The binder covered a surface formed by an exposed strand near the target's N terminus, the neighbouring strands and loops, and the helices on either side. The target was a leucyl/phenylalanyl-tRNA--protein transferase from Actinomycetota, and the starting design was a 78-residue minibinder. All structures and effects on binding described here are plausible estimates from structure prediction, and none was measured.

Target sequence: MPVDGRLGWFSPDPRAVLPLDGLRISRSLRRSCRRYTVTVDHDFAAVIRACGDPVRPHGWINDEIVGAYERLHAAGFAHSVEAWSPETGGLAGGLYGVALGGLFAGESMFSHQADASKVALVALVSALRTGGGVLLDVQWQTDHLASLGAVEIPRERYLELLAAAVDLPQLQLRLRGAEPGHALDDRAGLDPGAEIR

Starting binder sequence: MRLRLLRDARDGFASDRVYEDEDGRVYYPVYLVDILRRFGVVFETEDVELPDGRRARLPEDASLEDLVRFLLERRRRR

In silico complex, binder last:
């Protein structure tokens, strides 16, 4: 079978977005938010490398993609959110995406430990709400994203939201409190070890 | 053109999917074309049917370098 790896530039209809006031946080996810500490832009290279799928076809196109996103990151147009495990001291999960005006388009995420990518997403939503974000684009609905509050909208509506978002001042993605911090200020309901599976 | 899902994005963003067309060509999806189109960088589009019955548009000549160049140039003008 010939494999000719190339980028496919998609504009879905319908399109999935995650309303910044509609994030759903289960009791279990709330516990996980206390398990990890979070940062923004602490190690973009580590995040994008960890999002790399070792079984993906290798070659110049993968290196070109990573290089392009690292250039966007250096210029302030791409950001990462890291979830750290205090137990191991290591990167437990994370995500990255592209930022333009008030738009954040999620590109990829990974999770080495339970819920770590979801914790990073909770932190992202919190940082967007206080940093000038208005549109969190997640492309296609999945059961995973739907459980977190993502919804589908017609593409025509998405394009209206996009136009408004990209004309806003460039969002400034940072956590509200000290870094490293927690994705939520939630002191109740955590059960040590509840997230271990 | 008709695409089939070669690899799904199990617990991630939909951008982790991989598609294949009828000729065996592999596509790594990028969902940023509407940024390029809004600013006049990418012009031709076509509707394609995805495996879940949803529709998308797939311009043939967009590149990630077009996005990088556009954004870097926009920053300089501001």
């Amino acid at each position: 079978m010939p494999v000719d790896g190339r980028l496919g530039w998609f504009s879905p209809d319908p399109r999935a977005v995650l309303p910044l006031d509609g994030l759903r946080i289960s009791r279990s996810l709330r516990r996980s938010c206390r398990r990890y500490t979070v940062t923004v832009d602490h190690d973009f290279a580590a995040v994008i490398r960890a999002c790399g799928d070792p079984v993906r076809p290798h070659g110049w196109i993968n290196d070109e993609i990573v290089g392009a996103y690292e250039r966007l990151h250096a210029a302030g147009f791409a950001h990462s959110v890291e979830a750290w495990s205090p137990e191991t001291g290591g990167l437990a999960g994370g995500l990255y995406g592209v930022a333009l005006g008030g738009l954040f388009a999620g590109e990829s995420m990974f999770s080495h430990q339970a819920d770590a990518s979801k914790v990073a997403l909770v932190a992202l939503v919190s940082a967007l709400r206080t940093g000038g974000g208005v549109l969190l684009d997640v492309q296609w609905q999945t059961d995973h994203l739907a459980s977190l509050g993502a919804v589908e909208i017609p593409r025509e509506r998405y394009l209206e939201l996009l136009a408004a978002a990209v004309d806003l001042p460039q969002l400034q993605l940072r956590l509200r409190g000290a870094e490293p911090g927690h994705a939520l200020d939630d002191r109740a309901g955590l059960d040590p070890g509840a997230e271990i599976r | 053109m008709r695409l089939r899902l070669l690899r799904d994005a199990r617990d991630g963003f939909a951008s982790d999917r991989v598609y294949e067309d009828e000729d065996g060509r592999v596509y790594y999806p990028v969902y940023l074309v509407d940024i390029l189109r809004r600013f006049g960088v990418v012009f031709e589009t076509e509707d394609v049917e995805l495996p879940d019955g949803r529709r998308a548009r797939l311009p043939e000549d967009a590149s990630l370098e077009d996005l990088v160049r556009f954004l870097l140039e926009r920053r300089r003008r501001r």

Each mutant was made from, and compared with, the best design so far. All replacements were in the binder, and target residues are identified as such.

## Mutant 1: positions 14 and 55

A14->P in a loop and R55->N in the fifth strand were predicted to be harmless, and the starting design was kept. A14 had rested on target W140, and proline also reached target V138, Q139 and L145. N55 lost the backbone hydrogen bond to target D13. The gain and loss may have cancelled.

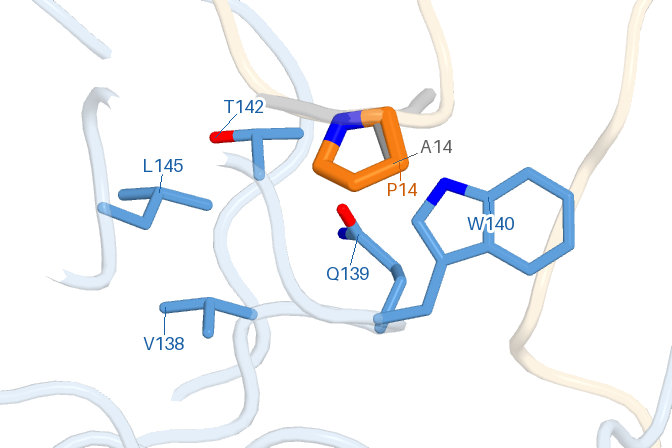
A14->P beside target V138, Q139, W140 and L145, with the old side chain gray, the new one orange and target residues blue. In every panel, a dashed line is a polar contact in that particular model; some don't hold up in repeat predictions, and the text doesn't count them.

## Mutant 2: positions 11 and 13

The loop replacements D11->G and F13->A were predicted to be tolerated but were not kept. Position 11 only grazed the target in either form. F13 had nestled among target L95, G106 to M109, L121 and V138, whereas alanine retained only S108. The contacts did not explain why losing so much packing made so little difference.

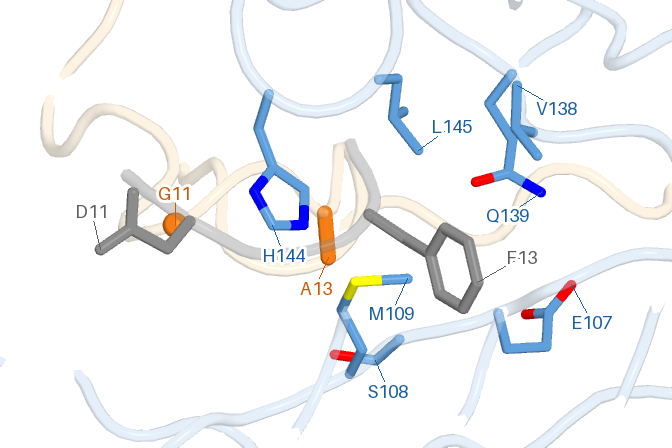
F13->A and D11->G near target E107, S108, M109, V138 and H144.

## Mutant 3: positions 34 and 75

With D34->Q in the first helix and R75->I in the second, the binder was predicted to bind much more weakly. Neutral Q34 still hydrogen-bonded to target S11 but gave up the salt bridge to target R15 and the contact with Y158. I75 stayed against target F77 and exchanged A75 for L100. The broken charge pair was a likely cause, although neither replacement was tested alone.

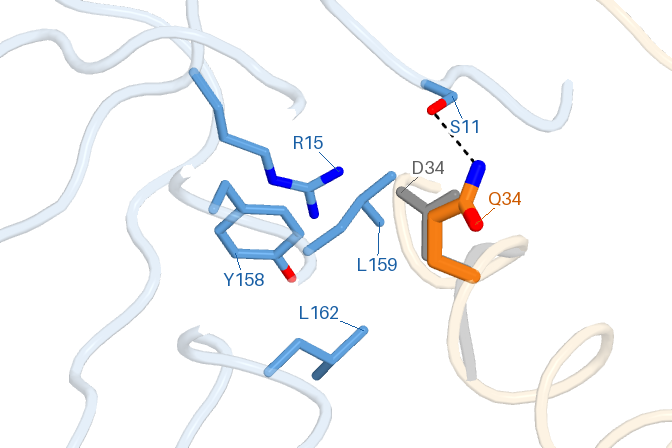
D34->Q beside target S11, R15, Y158 and L159.

## Mutant 4: positions 7 and 64

R7->Q in the first strand and L64->T in the second helix were predicted to be harmful. Position 7 moved from target V55 to P57 and H58. L64 had filled a hydrophobic patch made of target W9, I65, A68 and Y69, which the shorter, more polar threonine hardly reached. Underfilling this patch probably accounted for the decline.

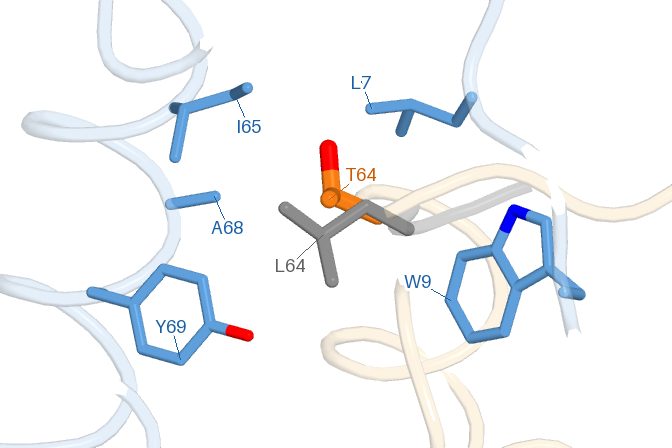
L64->T among target L7, W9, I65, A68 and Y69.

## Mutant 5: positions 37 and 50

R37->K in the first helix and L50->F in the fourth strand left predicted binding essentially unchanged and were not adopted. Neither basic residue at 37 contacted the target consistently. F50 kept leucine's contact with target W140 and added F10, but binder Y19 lost its own contact with F10, so the packing may simply have been redistributed.

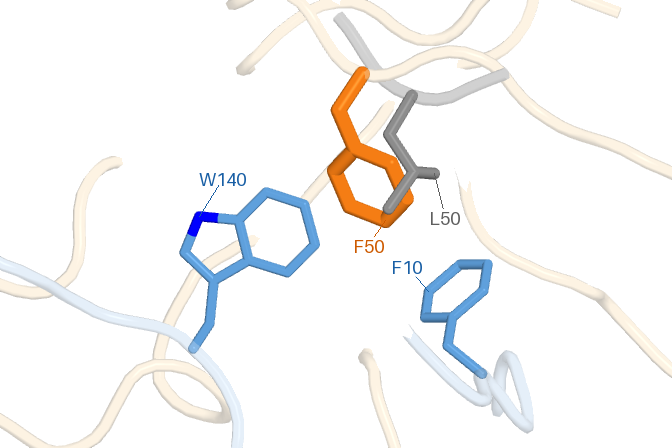
L50->F with target F10 and W140.

## Mutant 6: positions 18 and 32

The mutant carrying V18->T in the second strand and L32->S in the first helix was predicted to bind more weakly. Position 18 had no lasting target contact before or after. L32 had lain against target V98 and E107, while serine only brushed W9 and E107. This suggested a need for nonpolar bulk at 32, although T18 could also have unsettled the binder's fold.

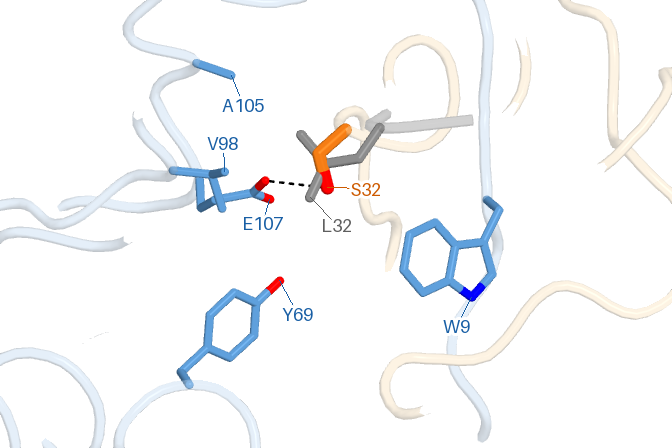
L32->S near target W9, Y69, V98, A105 and E107.

## Mutant 7: positions 7 and 31

R7->Y in the first strand and Y31->I in the loop before the first helix were predicted to be harmless, and neither was retained. Y7 lost the contact with target V55. I31 gave up tyrosine's packing on target F10 and hydrogen bond to W140, but still touched P12, Q139 and W140 and kept its backbone bond to R15. The aromatic ring at 31 appeared dispensable.

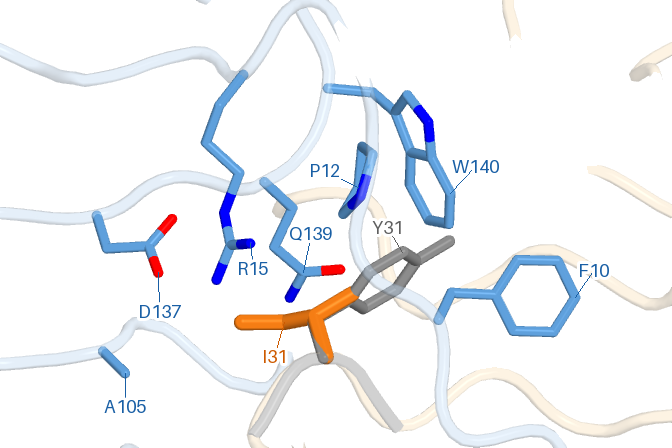
Y31->I among target F10, P12, R15, Q139 and W140.

## Mutant 8: positions 57 and 74

R57->E in the fifth strand and R74->W in the second helix were predicted to be advantageous, and both were carried forward. R57 had placed a positive charge next to target R155. Glutamate turned this repulsion into a salt bridge and preserved the backbone bond to target S11. R74 had made only glancing contacts, whereas tryptophan settled onto the hydrophobic target residues F77 and L100. Either replacement, or both, could have produced the gain.

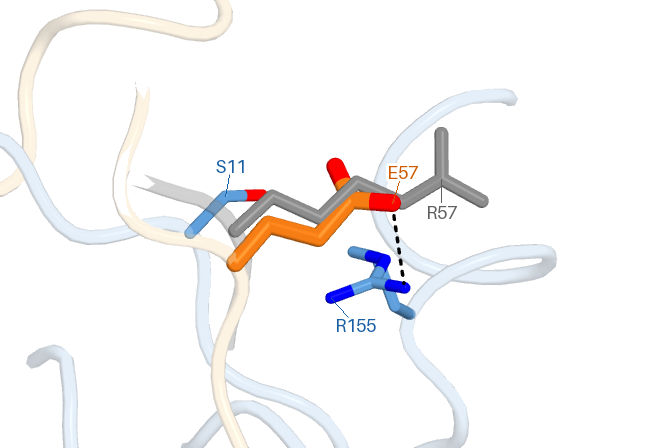
R57->E beside target S11 and R155.

## Mutant 9: positions 14 and 59

After A14->G in a loop and P59->F in the fifth strand, the binder was predicted to bind more tightly, and this became the best design so far. G14 traded packing on target W140 for backbone hydrogen bonds to V138 and Q139, perhaps because glycine let the loop bend closer. P59 had by then only skimmed target W9. Phenylalanine, which unlike proline has a backbone NH, formed a backbone bond with W9 and packed against target W9 and S11. The two contributions could not be separated.

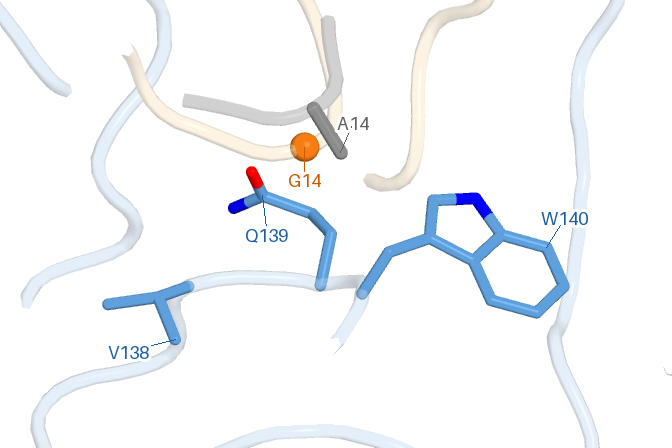
A14->G beside target V138, Q139 and W140.

## Mutant 10: positions 65 and 75

E65->D and R75->K, both in the second helix, were predicted to be tolerated without benefit and were left out. D65 maintained the salt bridge with target R71. K75 packed less against target A75 but kept the hydrogen bond to its backbone and the contact with F77. Shorter side chains of the same charge seemed sufficient here.

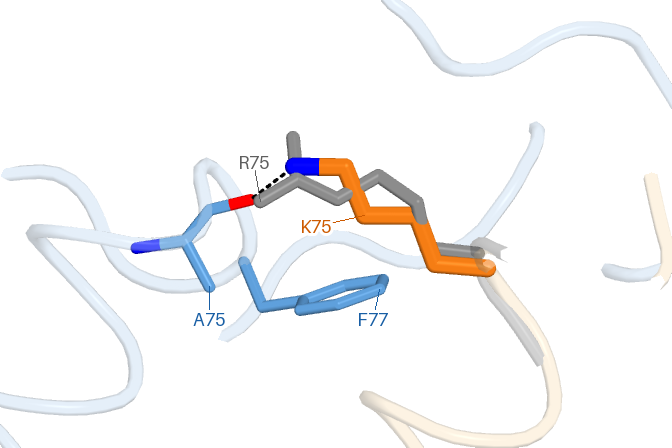
R75->K with target A75 and F77.

## Mutant 11: positions 30 and 31

V30->D in the third strand and Y31->A just after it were predicted to be helpful, and both were kept. D30 preserved the backbone pairing with target G8 and F10, but lost packing on L7 and lay near the like-charged target E107. A31 shed tyrosine's contact with target F10 and hydrogen bond to W140, while gaining a backbone bond to Q139. Elsewhere, binder D11, D16 and R17 gained hydrogen bonds to target H144, M109 and Q141, although G14 and S15 lost theirs to Q139. Removing the ring may have let this loop reseat. The contacts showed no clear benefit from the aspartate.

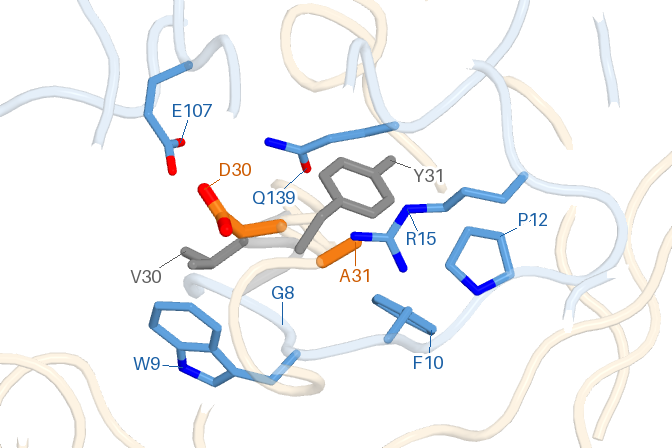
V30->D and Y31->A near target G8, W9, F10, P12, R15, E107 and Q139.

## Mutant 12: positions 33 and 34

In the first helix, V33->P and D34->E were predicted to be damaging. P33 touched target W9 as valine had, though proline can strain a helix. The longer E34 kept the hydrogen bond to target S11 but switched its salt bridge from target R15 to R155. As in mutant 3, the decline accompanied loss of the R15 pairing, suggesting that aspartate's length mattered as well as its charge.

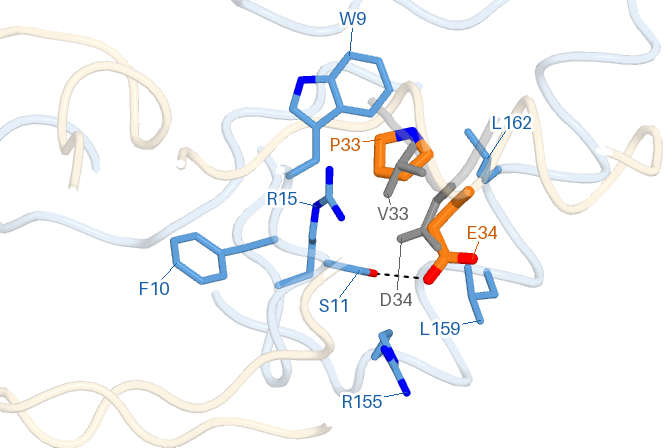
D34->E and V33->P near target W9, S11, R15, R155 and L159.

## Mutant 13: positions 31 and 33

A31->W and V33->W, around the start of the first helix, were predicted to be severely harmful. W33 remained on target W9. W31 left the site formed by target P12, Q139 and W140, lost the backbone bonds to R15 and Q139, and lay instead against V98, L103 and A105, with a hydrogen bond to E107. Binder D16 and R17 also lost hydrogen bonds. The two large rings probably could not be accommodated without shifting the binder.

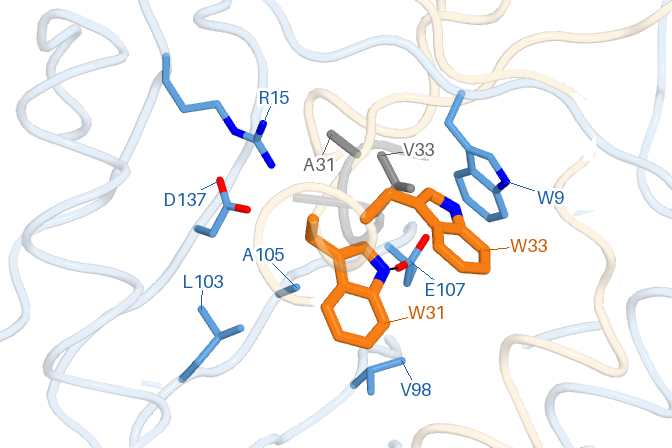
A31->W and V33->W near target W9, R15, V98, L103, A105 and E107, with the old binder laid onto the new pose.

## Mutant 14: positions 27 and 28

Y27->D and Y28->I in the third strand gave a design predicted to bind more weakly. Position 27 moved from target R6 to G8 while still touching F10. Y28 had spread across target G5 to L7 and H58 to W60, whereas isoleucine touched L7, W9 and W60. Its backbone partners shifted from target R6 and G8 to G8 and F10, so the strand pairing had slipped by two residues. One or both tyrosines may have held the original alignment.

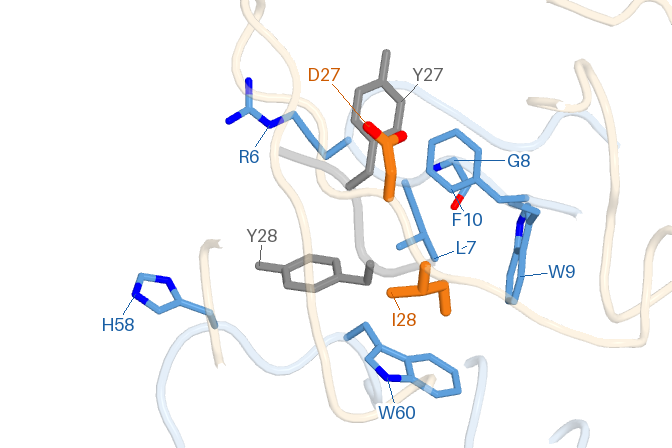
Y28->I and Y27->D along target R6 to F10, near H58 and W60.

## Mutant 15: positions 7 and 29

R7->S in the first strand and P29->L in the third were predicted to be harmful. S7 touched target H58 but lacked arginine's hydrogen bond to the P57 backbone. L29 packed on target F10 and W140 just as proline had. These modest changes did not clearly explain the result, though proline's rigid backbone may have helped shape the strand.

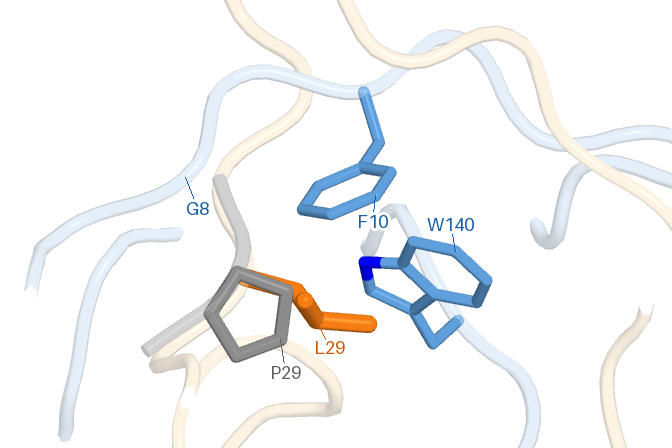
P29->L beside target G8, F10 and W140.

## Mutant 16: positions 6 and 37

The combination of L6->F in the first strand and R37->D in the first helix was predicted to be damaging. L6 had scarcely reached target H58, and phenylalanine leaned on target R56. R37 had by this stage acquired a hydrogen bond to target S11, despite lying near the like-charged R155. Aspartate removed that repulsion but made no stable target contact, so the lost hydrogen bond may have mattered more.

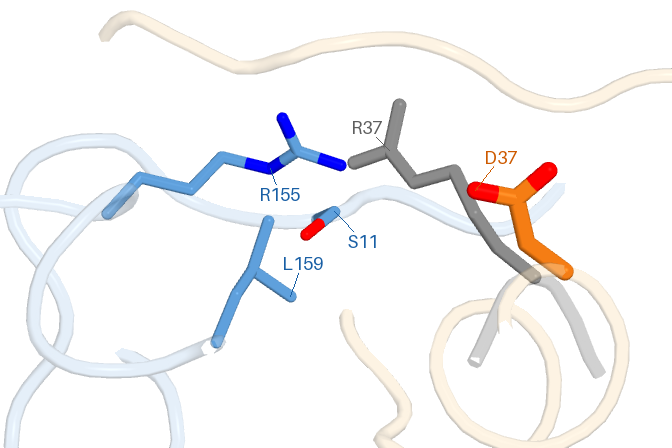
R37->D near target S11, R155 and L159.

## Mutant 17: positions 29 and 55

With P29->R in the third strand and R55->H in the fifth, the design was predicted to bind far more weakly. H55 preserved the backbone bond to target D13. R29 stayed on target F10 but left W140 for P12 and Q139, and binder D11, D16 and R17 lost hydrogen bonds. Together with mutant 15, this suggested that a compact, rigid residue suited position 29, though neither mutant isolated it.

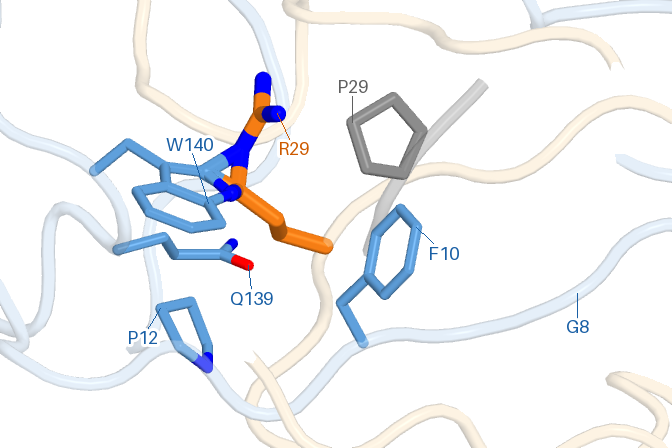
P29->R among target G8, F10, P12, Q139 and W140.

## The best design and the target's preferences

Mutant 11 was the best design overall, carrying A14->G, V30->D, Y31->A, R57->E, P59->F and R74->W. It was predicted to bind much more tightly than the starting design, with a confidently modelled interface.

Final binder sequence: MRLRLLRDARDGFGSDRVYEDEDGRVYYPDALVDILRRFGVVFETEDVELPDGRRAELFEDASLEDLVRFLLEWRRRR

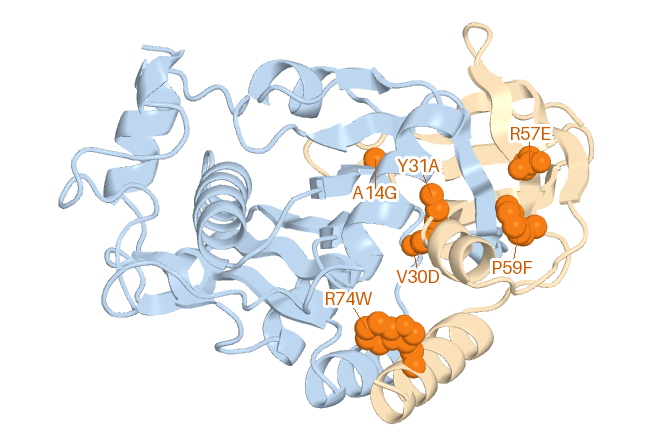
The final complex, with the target pale blue, the binder pale orange and side chains that differ from the start as orange spheres.

Because replacements came in pairs, preferences at single positions remained inferences. The predictions favored backbone pairing along target R6 to D13, supplied by binder positions 26 to 30 and 55 to 59. This pairing was best supported by tyrosines at 27 and 28, proline at 29 and a residue with a free backbone NH, here phenylalanine, at 59. Small residues at 14 and 31 suited the approach to target V138 to W140.

Hydrophobic bulk was favored at 32 against target V98, at 64 against target W9 and Y69, and at 74 against target F77 and L100. The preferred charge pairs were binder D34 with target R15 and binder E57 with target R155, while binder R37 offered a hydrogen bond to target S11. Positions 50, 65 and 75 accepted conservative replacements, and F13 appeared dispensable in the starting design despite its extensive packing.

The predictions argued against small polar residues at 32 or 64, neutralizing or lengthening D34, removing P29 or the tyrosine pair, placing an acid at 37, and crowding positions 31 and 33 with tryptophans.